The binder covered a largely nonpolar surface of a dTTP/UTP pyrophosphatase from the Terrabacteria group: a proline-rich stretch near the N terminus, an acidic loop, a turn between strands, and an aromatic patch near the C terminus. All structures and changes in binding were computed, and none was checked by experiment.

Target sequence: MAAPPAPPLILASTSPRRREILEQLRIPFDVVVPQYEEAQGDPVEHALGKARSVGAFDDRPVLGCDTEVICGGRVYGKPENEEDAEAMLESLAGKTHEVVSGLALITPAWEEVHREVTRVTFRPLDARDLARYLASGEWEGRAGAYAIQGLGASLVERIEGDYLNVVGLPGAALVRLLVSRFPGVYGFG

Starting minibinder, 67 residues: VREFASPAAEREGERRLVLAFLKYAAEEGATDEELEAFLDEWGFPYEEARDYLEDLRRERREAERRR

Co-folded model of the target and the binder:
């Protein structure tokens, strides 16, 4: 017997990529802008803070997410400018970095969190590779100065883990959580 | 990090969650049988949802009579 339709999740994020991922997975959602000021902390703490900042919204489940790019213990944020982007890409070239996301799902009854790590290996990059990618503009606004979709795919030799996590949200982990907590309700399980 | 409130607050949270789902499903046209099946599958105490479910049924029957 099919489950009745479920209330759309509340996505506590303004990320276009996270909206696209939920649309791709056919998970109904509405966006509410999180009122959360990030400080130092783990992506799980940030995801939970974003979800909590939305408050009660018709008592619907609230989904928060936060993503960091980490290599050699250094967190790579969004580049300040093209020169910063070039420096980030040079630093990541030929190495394996981690894309670490926190995922939080909050209801009036419970809170669940998940930490997802995906390893991304860049091929060696020469000056022409860097110049071409920087000229594309894809680096702007992206942690680690790249987007795995588009031309940025050409920088990547291999990934180990969840591709959607590298895009912006760990889709497989979200689906498993929905199966566990809402079996058959959001179309999974 | 999450903080515990009280056992009563936890039960109220569960009630609020279930009622939010029932309300949405009813608004989207779920039948009484589908709503009851949802409660059974989720294992939610029927007594805690009973009055609300009966209000939804009454409102639905009244709307059908007007049509």
């Amino acid at each position: 017997m099919a489950a009745p339709p479920a209330p759309p999740l509340i996505l506590a994020s303004t990320s276009p990529r996270r909206r696209e991922i939920l649309e791709q997975l056919r998970i109904p959602f509405d966006v509410v802008v999180p009122q959360y000021e990030e400080a130092q902390g783990d992506p799980v703490e940030h995801a939970l803070g974003k979800a909590r900042s939305v408050g009660a919204f018709d008592d619907r489940p609230v989904l928060g997410c936060d993503t960091e790019v980490i290599c050699g213990g250094r967190v790579y944020g969004k580049p300040e400018n093209e020169e910063d982007a070039e420096a980030m890409l040079e630093s990541l070239a030929g190495k394996t970095h981690e894309v670490v996301s926190g995922l939080a799902l909050i209801t009036p009854a419970w809170e669940e969190v998940h930490r997802e790590v995906t390893r991304v290996t860049f091929r060696p990059l020469d000056a022409r590779d860097l110049a071409r990618y920087l000229a594309s503009g894809e680096w702007e606004g992206r942690a680690g100065a790249y987007a795995i979709q588009g031309l940025g795919a050409s920088l990547v030799e291999r990934i180990e883990g969840d591709y959607l996590n590298v895009v912006g949200l760990p889709g497989a982990a979200l689906v498993r959580l929905l199966v566990s907590r809402f079996p058959g309700v959001y179309g999974f399980g | 990090v999450r903080e515990f409130a009280s056992p009563a607050a936890e039960r109220e949270g569960e009630r609020r969650l279930v009622l939010a789902f029932l309300k949405y499903a009813a608004e989207e046209g779920a039948t009484d049988e589908e709503l009851e099946a949802f409660l059974d599958e989720w294992g939610f105490p029927y007594e805690e949802a009973r009055d609300y479910l009966e209000d939804l049924r009454r409102e639905r029957r009244e709307a059908e009579r007007r049509r």

The binder met this surface mainly through its first helix, along with its second helix and N-terminal loop. Each trial mutated the parent, meaning the best design up to that point.

In trial 1, R2Y yielded a binder predicted to grip the target about as firmly as the parent. Arg2, in the binder's N-terminal loop, had rested against target Glu111, which tyrosine only grazed. That contact apparently mattered little, and the parent was retained.

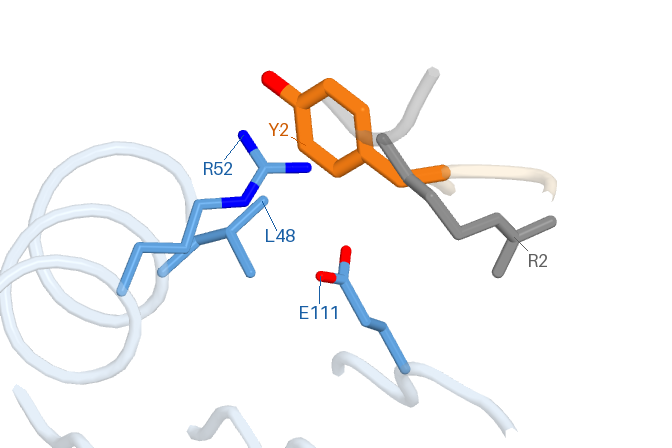
R2Y near target Glu111, with the old side chain in gray, the new one in orange and target residues in blue. The close-ups each come from a single predicted structure, whose polar contacts are dashed; some don't hold up in repeat predictions, and the text doesn't count them.

In trial 2, the predicted affinity of R16E/E41S sank far below the parent's, and no reliable complex emerged. Arg16, on the first helix, had formed a salt bridge with target Asp59 and lain against target Pro108, while Glu41, on the second, had no stable partner. Repulsion between Glu16 and that aspartate was a plausible cause.

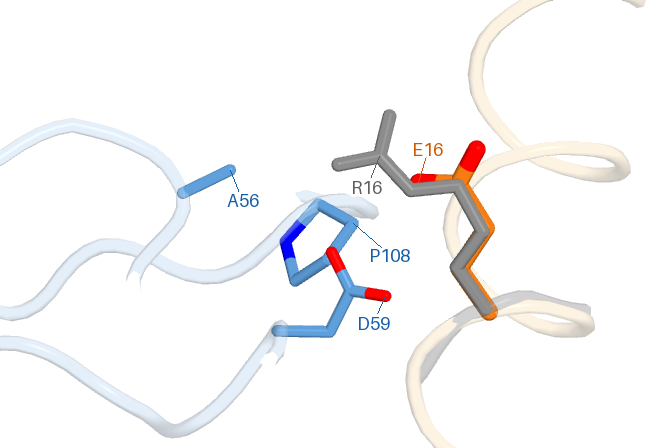
R16E beside target Asp59 and Pro108.

Trial 3 evaluated R2Q/L17K, which was modelled to bind far more weakly than the parent, with no dependable placement. Leu17, on the first helix, had nestled against target Thr107, Pro108 and Phe182. Burying a charge there would be costly, so lysine was the likelier culprit.

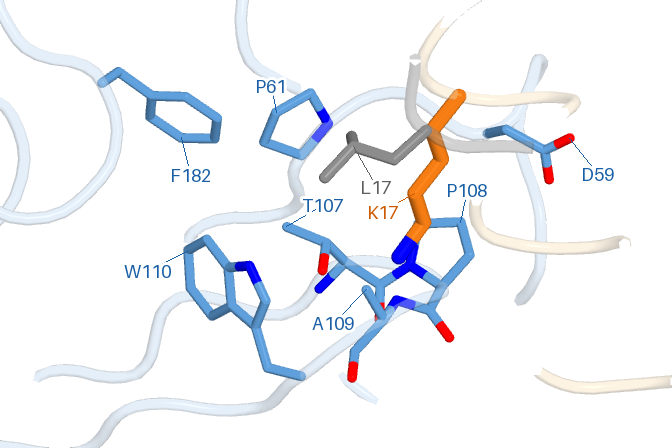
L17K, overlaid on the parent's pose, near target Thr107, Pro108 and Phe182.

In trial 4, R16N was predicted to disfavor complex formation relative to the parent. Asparagine still touched target Pro108 but lost the salt bridge to target Asp59. This lone mutation suggested that arginine's charge and reach were both useful.

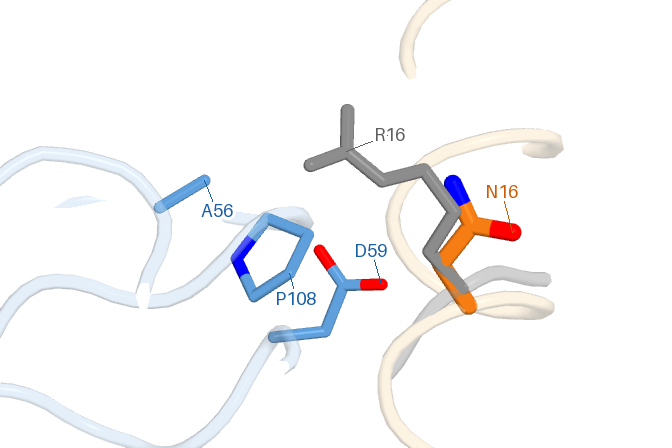
R16N with target Asp59 and Pro108.

In trial 5, G13N/Y24I gave a binder expected to hold the target far less firmly than the parent, and its position was uncertain. On the first helix, Gly13 had skimmed target Pro108 and Ala109, while Tyr24 had lain along target Pro5, Ala6, Pro7 and Pro8. Aromatic rings stack well on prolines, so losing the ring may have hurt, as might crowding at position 13.

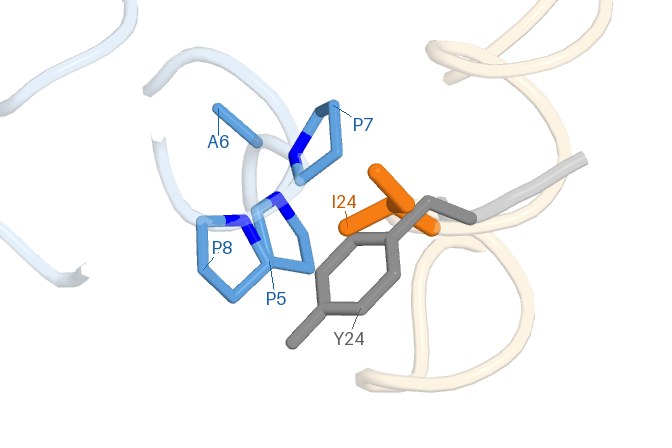
Y24I, superimposed on the parent's pose, beside target Pro5 through Pro8.

In trial 6, the computed affinity of R2I/E28R/A30Q rose above the parent's, and this variant became the parent. Ile2 only brushed target Glu111, and Arg28, on the first helix, kept glutamate's contact with target Pro5. In the loop between the helices, Gln30 leaned on target Pro4 and Pro5, where alanine had hardly reached Pro4. Binder Trp42 also gained a hydrogen bond to the backbone of target Arg181. No mutation could be credited individually.

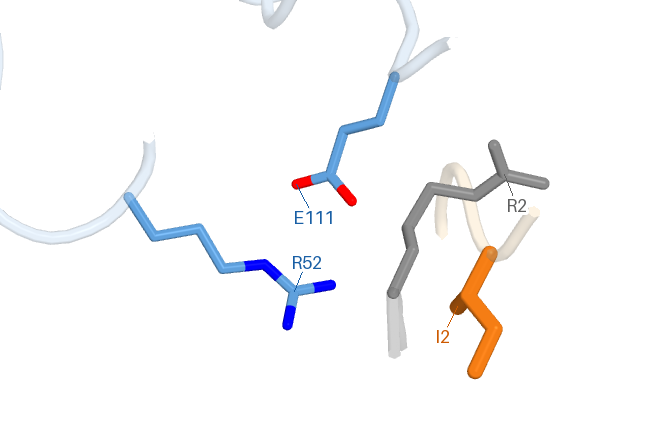
R2I near target Arg52 and Glu111.

Trial 7 tested G13A/E14D/E36L, which was predicted to bind far more weakly than the parent. Ala13 pressed on target Ala109, Asp14 grazed it as glutamate had, and position 36, on the second helix, stayed out of contact. Binder Leu17 lost target Pro108 and Phe182, so the added methyl at position 13 may have propped the helix away.

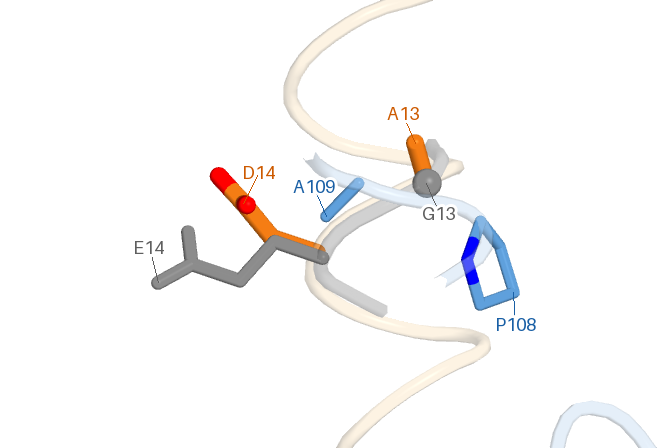
G13A/E14D beside target Pro108 and Ala109.

In trial 8, Y24G/Q30F/F38I appeared in the model to strongly disfavor complex formation, leaving no trustworthy pose. The parent's Tyr24 and Gln30 had covered the target's proline-rich stretch, and its Phe38, on the second helix, had met target Pro4 and Val185. Removing both rings probably stripped away nonpolar contact, and glycine could also have loosened the helix.

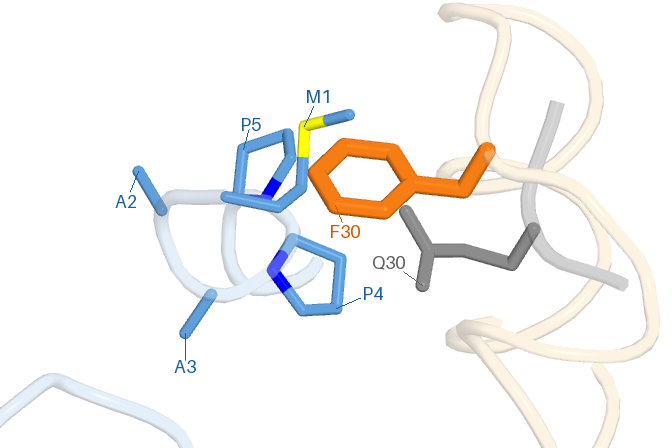
Q30F near target Met1 through Pro5.

In trial 9, V1L/K23R produced a binder predicted to grip more firmly than the parent, which it replaced. Leu1, like valine, lightly touched target Glu111 and Glu112. Arg23, on the first helix, just reached target Asp59, whereas lysine had no steady contact. Binder Phe38 traded target Val185 for Pro5, and binder Trp42 gained target Pro4 while losing its hydrogen bond to Arg181. Either attraction to the aspartate or this repacking could have helped.

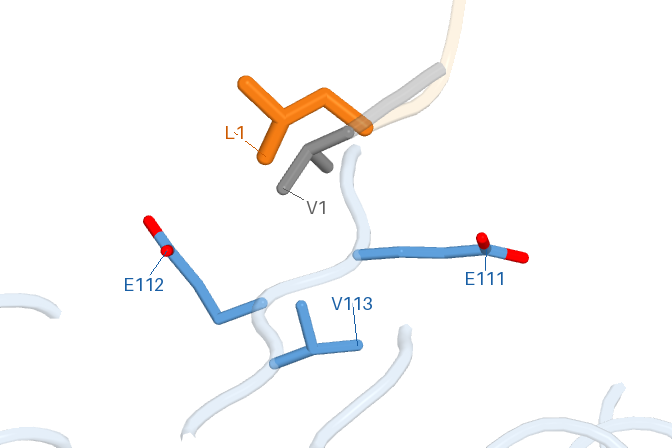
V1L beside target Glu111, Glu112 and Val113.

In trial 10, the modelled affinity of G13N/Y24F/F38H fell far below the parent's, with no convincing complex. Phenylalanine preserved the ring at position 24, so suspicion fell more on asparagine crowding the target's Pro108 turn, or on polar histidine replacing Phe38 against target Pro4 and Pro5. Loss of the tyrosine hydroxyl could not be excluded.

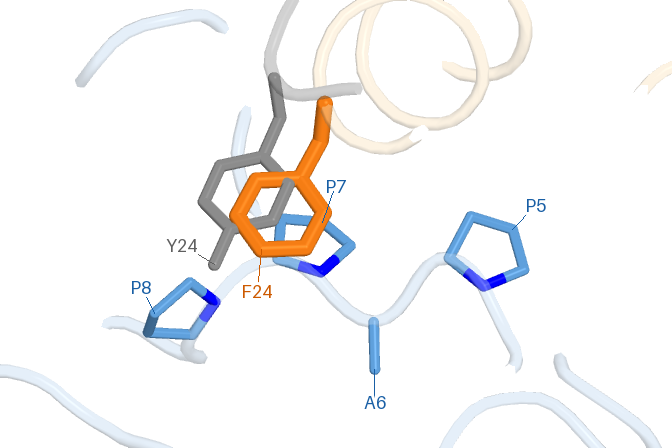
Y24F alongside target Pro5 through Pro8.

Trial 11 examined R16Y, which was computed to bind far more weakly than the parent and could not be placed reliably. Tyrosine could not reproduce the salt bridge to target Asp59. Its rigid bulk may also have fitted poorly beside target Pro108, since the smaller asparagine had been less damaging in an earlier parent.

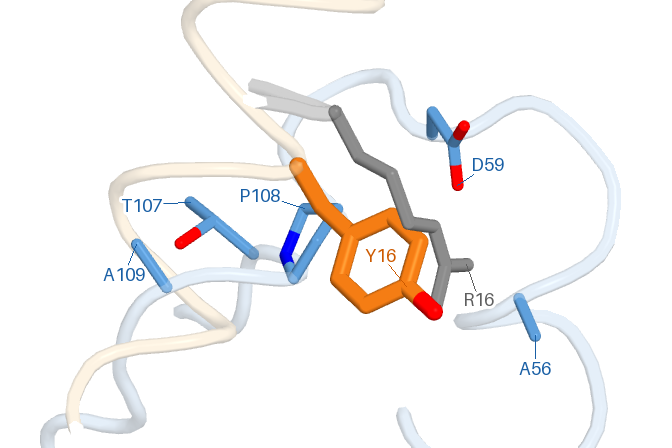
R16Y, laid onto the parent's pose, near target Asp59 and Pro108.

In trial 12, D40R was predicted to make complex formation less favorable than in the parent. Neither residue at this second-helix position touched the target steadily. Binder Phe38 and Trp42 slipped back toward their earlier contacts, hinting at an indirect effect, but the cause remained unclear.

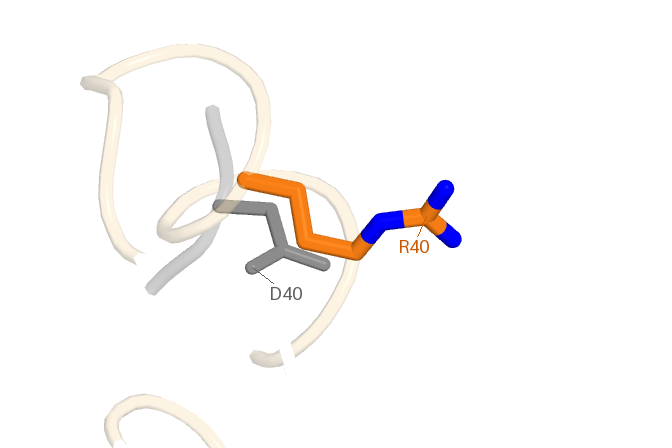
D40R, with no target residue close enough to be drawn.

In trial 13, R16M/L17M/F21L yielded a binder expected to grip far less firmly than the parent, without a credible pose. Besides removing the salt bridge and reshaping position 17, it took away Phe21, whose ring had reached from the first helix to target Ala6, Pro7, Pro61, Phe182 and Tyr186. Leucine probably filled that nonpolar hollow less well, though its share of the loss was unknown.

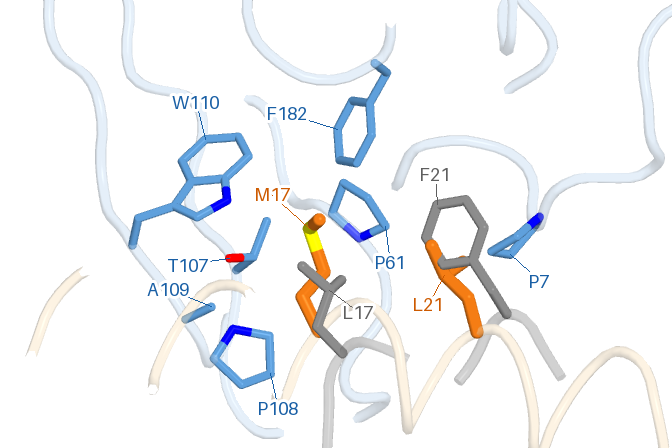
F21L/L17M, overlaid on the parent's pose, near target Pro7, Pro61, Pro108 and Phe182.

In trial 14, the predicted affinity of R16F/W42K dropped far below the parent's, and the binding geometry was unresolved. The salt bridge to target Asp59 was again impossible. Lysine also replaced Trp42, which had rested on target Pro4 and Val185 from the second helix and hydrogen-bonded to the backbone of target Pro5. Either loss might have sufficed.

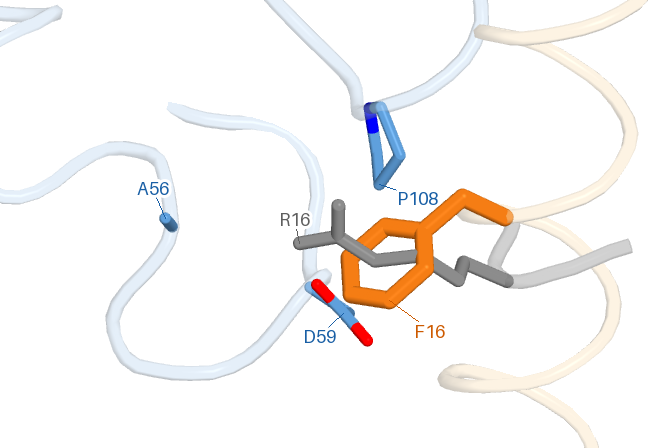
R16F near target Asp59 and Pro108.

Trial 15 evaluated Q30A/D40R/E41R, which was modelled to bind about as strongly as the parent and was not adopted. Ala30 grazed target Pro4 where glutamine had grazed Pro5, and Arg40 made no steady contact. Glu41 had leaned on target Pro4, whereas arginine only brushed target Ala3 and Pro183. Since D40R alone had been unfavorable, the other mutations apparently compensated.

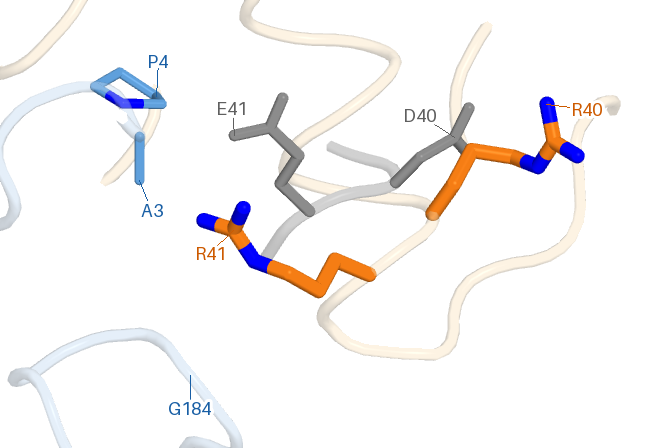
E41R/D40R near target Ala3, Pro4 and Gly184.

In trial 16, Q30A alone was predicted to favor complex formation, and the variant became the parent. Glutamine's faint contact with target Pro5 disappeared, as did that of binder Phe21 with target Pro61, so the contacts did not explain the gain. This reversion did suggest that the glutamine had been dispensable in trial 6.

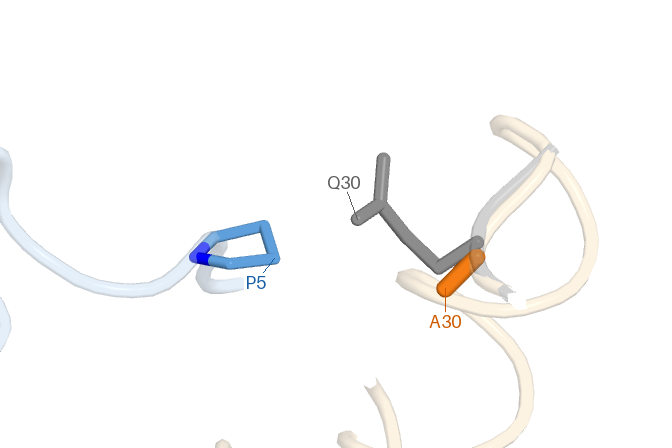
Q30A near target Pro5.

In trial 17, L17M/Y24I gave a binder predicted to hold on far less firmly than the parent, in a shifted pose. Met17 kept target Thr107 and Pro108, exchanging Ala109 for Pro61 and Phe182. Ile24 kept target Pro7 and gained Arg60, but lost Pro5, Ala6 and Pro8. A short, branched side chain seemed unable to span the prolines, although methionine may have contributed to the shift.

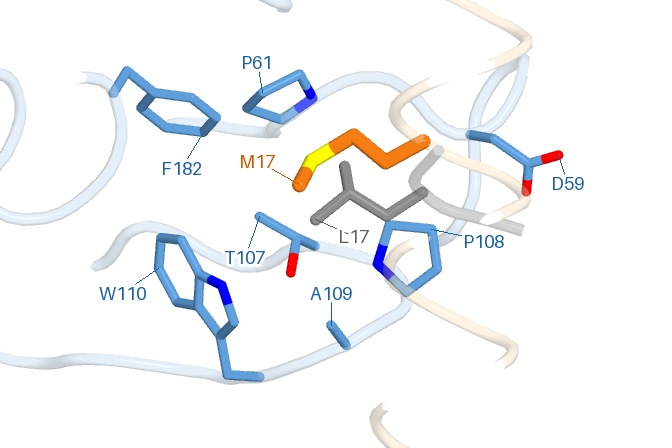
L17M among target Pro61, Thr107, Pro108 and Phe182.

In trial 18, the computed affinity of A20D/E41S sank far below the parent's, with no reliable pose. Ala20, on the first helix, had sat against target Asp59, so aspartate there would probably be repelled. Serine may also have forfeited binder Glu41's contact with target Pro4.

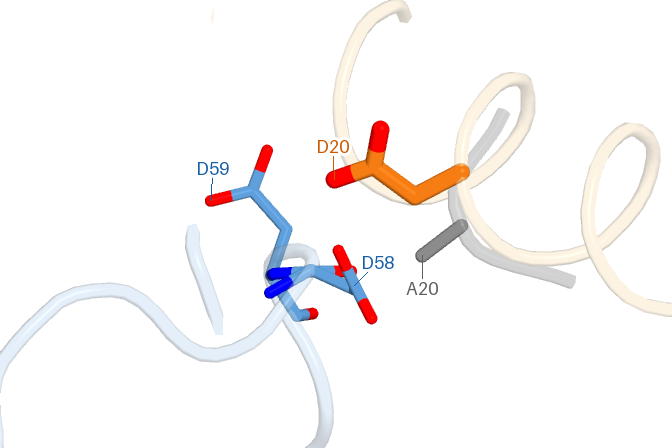
A20D, superimposed on the parent's pose, beside target Asp58 and Asp59.

The best design overall came from trial 16 and carried V1L/R2I/K23R/E28R, with position 30 back at alanine. It was predicted to bind far better than the start, through a confidently modelled interface.

Final sequence: LIEFASPAAEREGERRLVLAFLRYAAERGATDEELEAFLDEWGFPYEEARDYLEDLRRERREAERRR

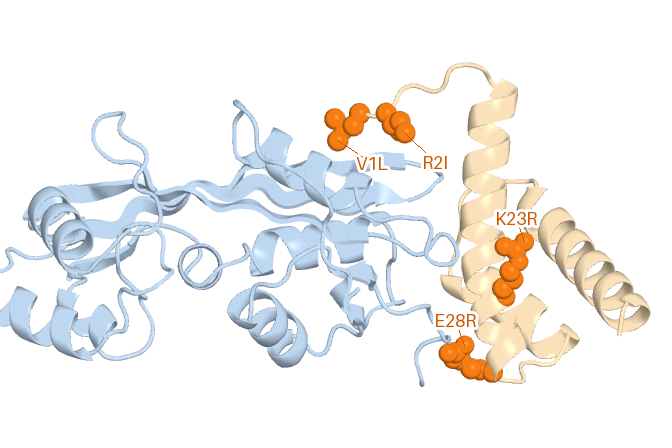
The final complex, with the target in pale blue, the binder in pale orange and side chains differing from the start as orange spheres.

For this target, the predictions favored a nonpolar binder face with a well-placed positive charge. The clearest preference was for binder Arg16 opposite target Asp59, because single mutations tested it directly. The other preferences rested on contacts and combined mutations. They pointed to leucine at position 17 against the target's Pro108 turn, with small residues at 13 and 20 where the helix passed close. They also pointed to aromatic rings: binder Phe21 against target Pro7, Phe182 and Tyr186, and binder Tyr24, Phe38 and Trp42 along the target's prolines.

At the edges, the best predicted binder used aliphatic residues at positions 1 and 2 against the target strand around Glu111, arginines at 23 and 28, and alanine in preference to glutamine at 30. The predictions argued against acids facing target Asp59, lysine on the nonpolar face, bulk at position 13, loss of the aromatic rings, and swapping binder Asp40 for arginine on its own.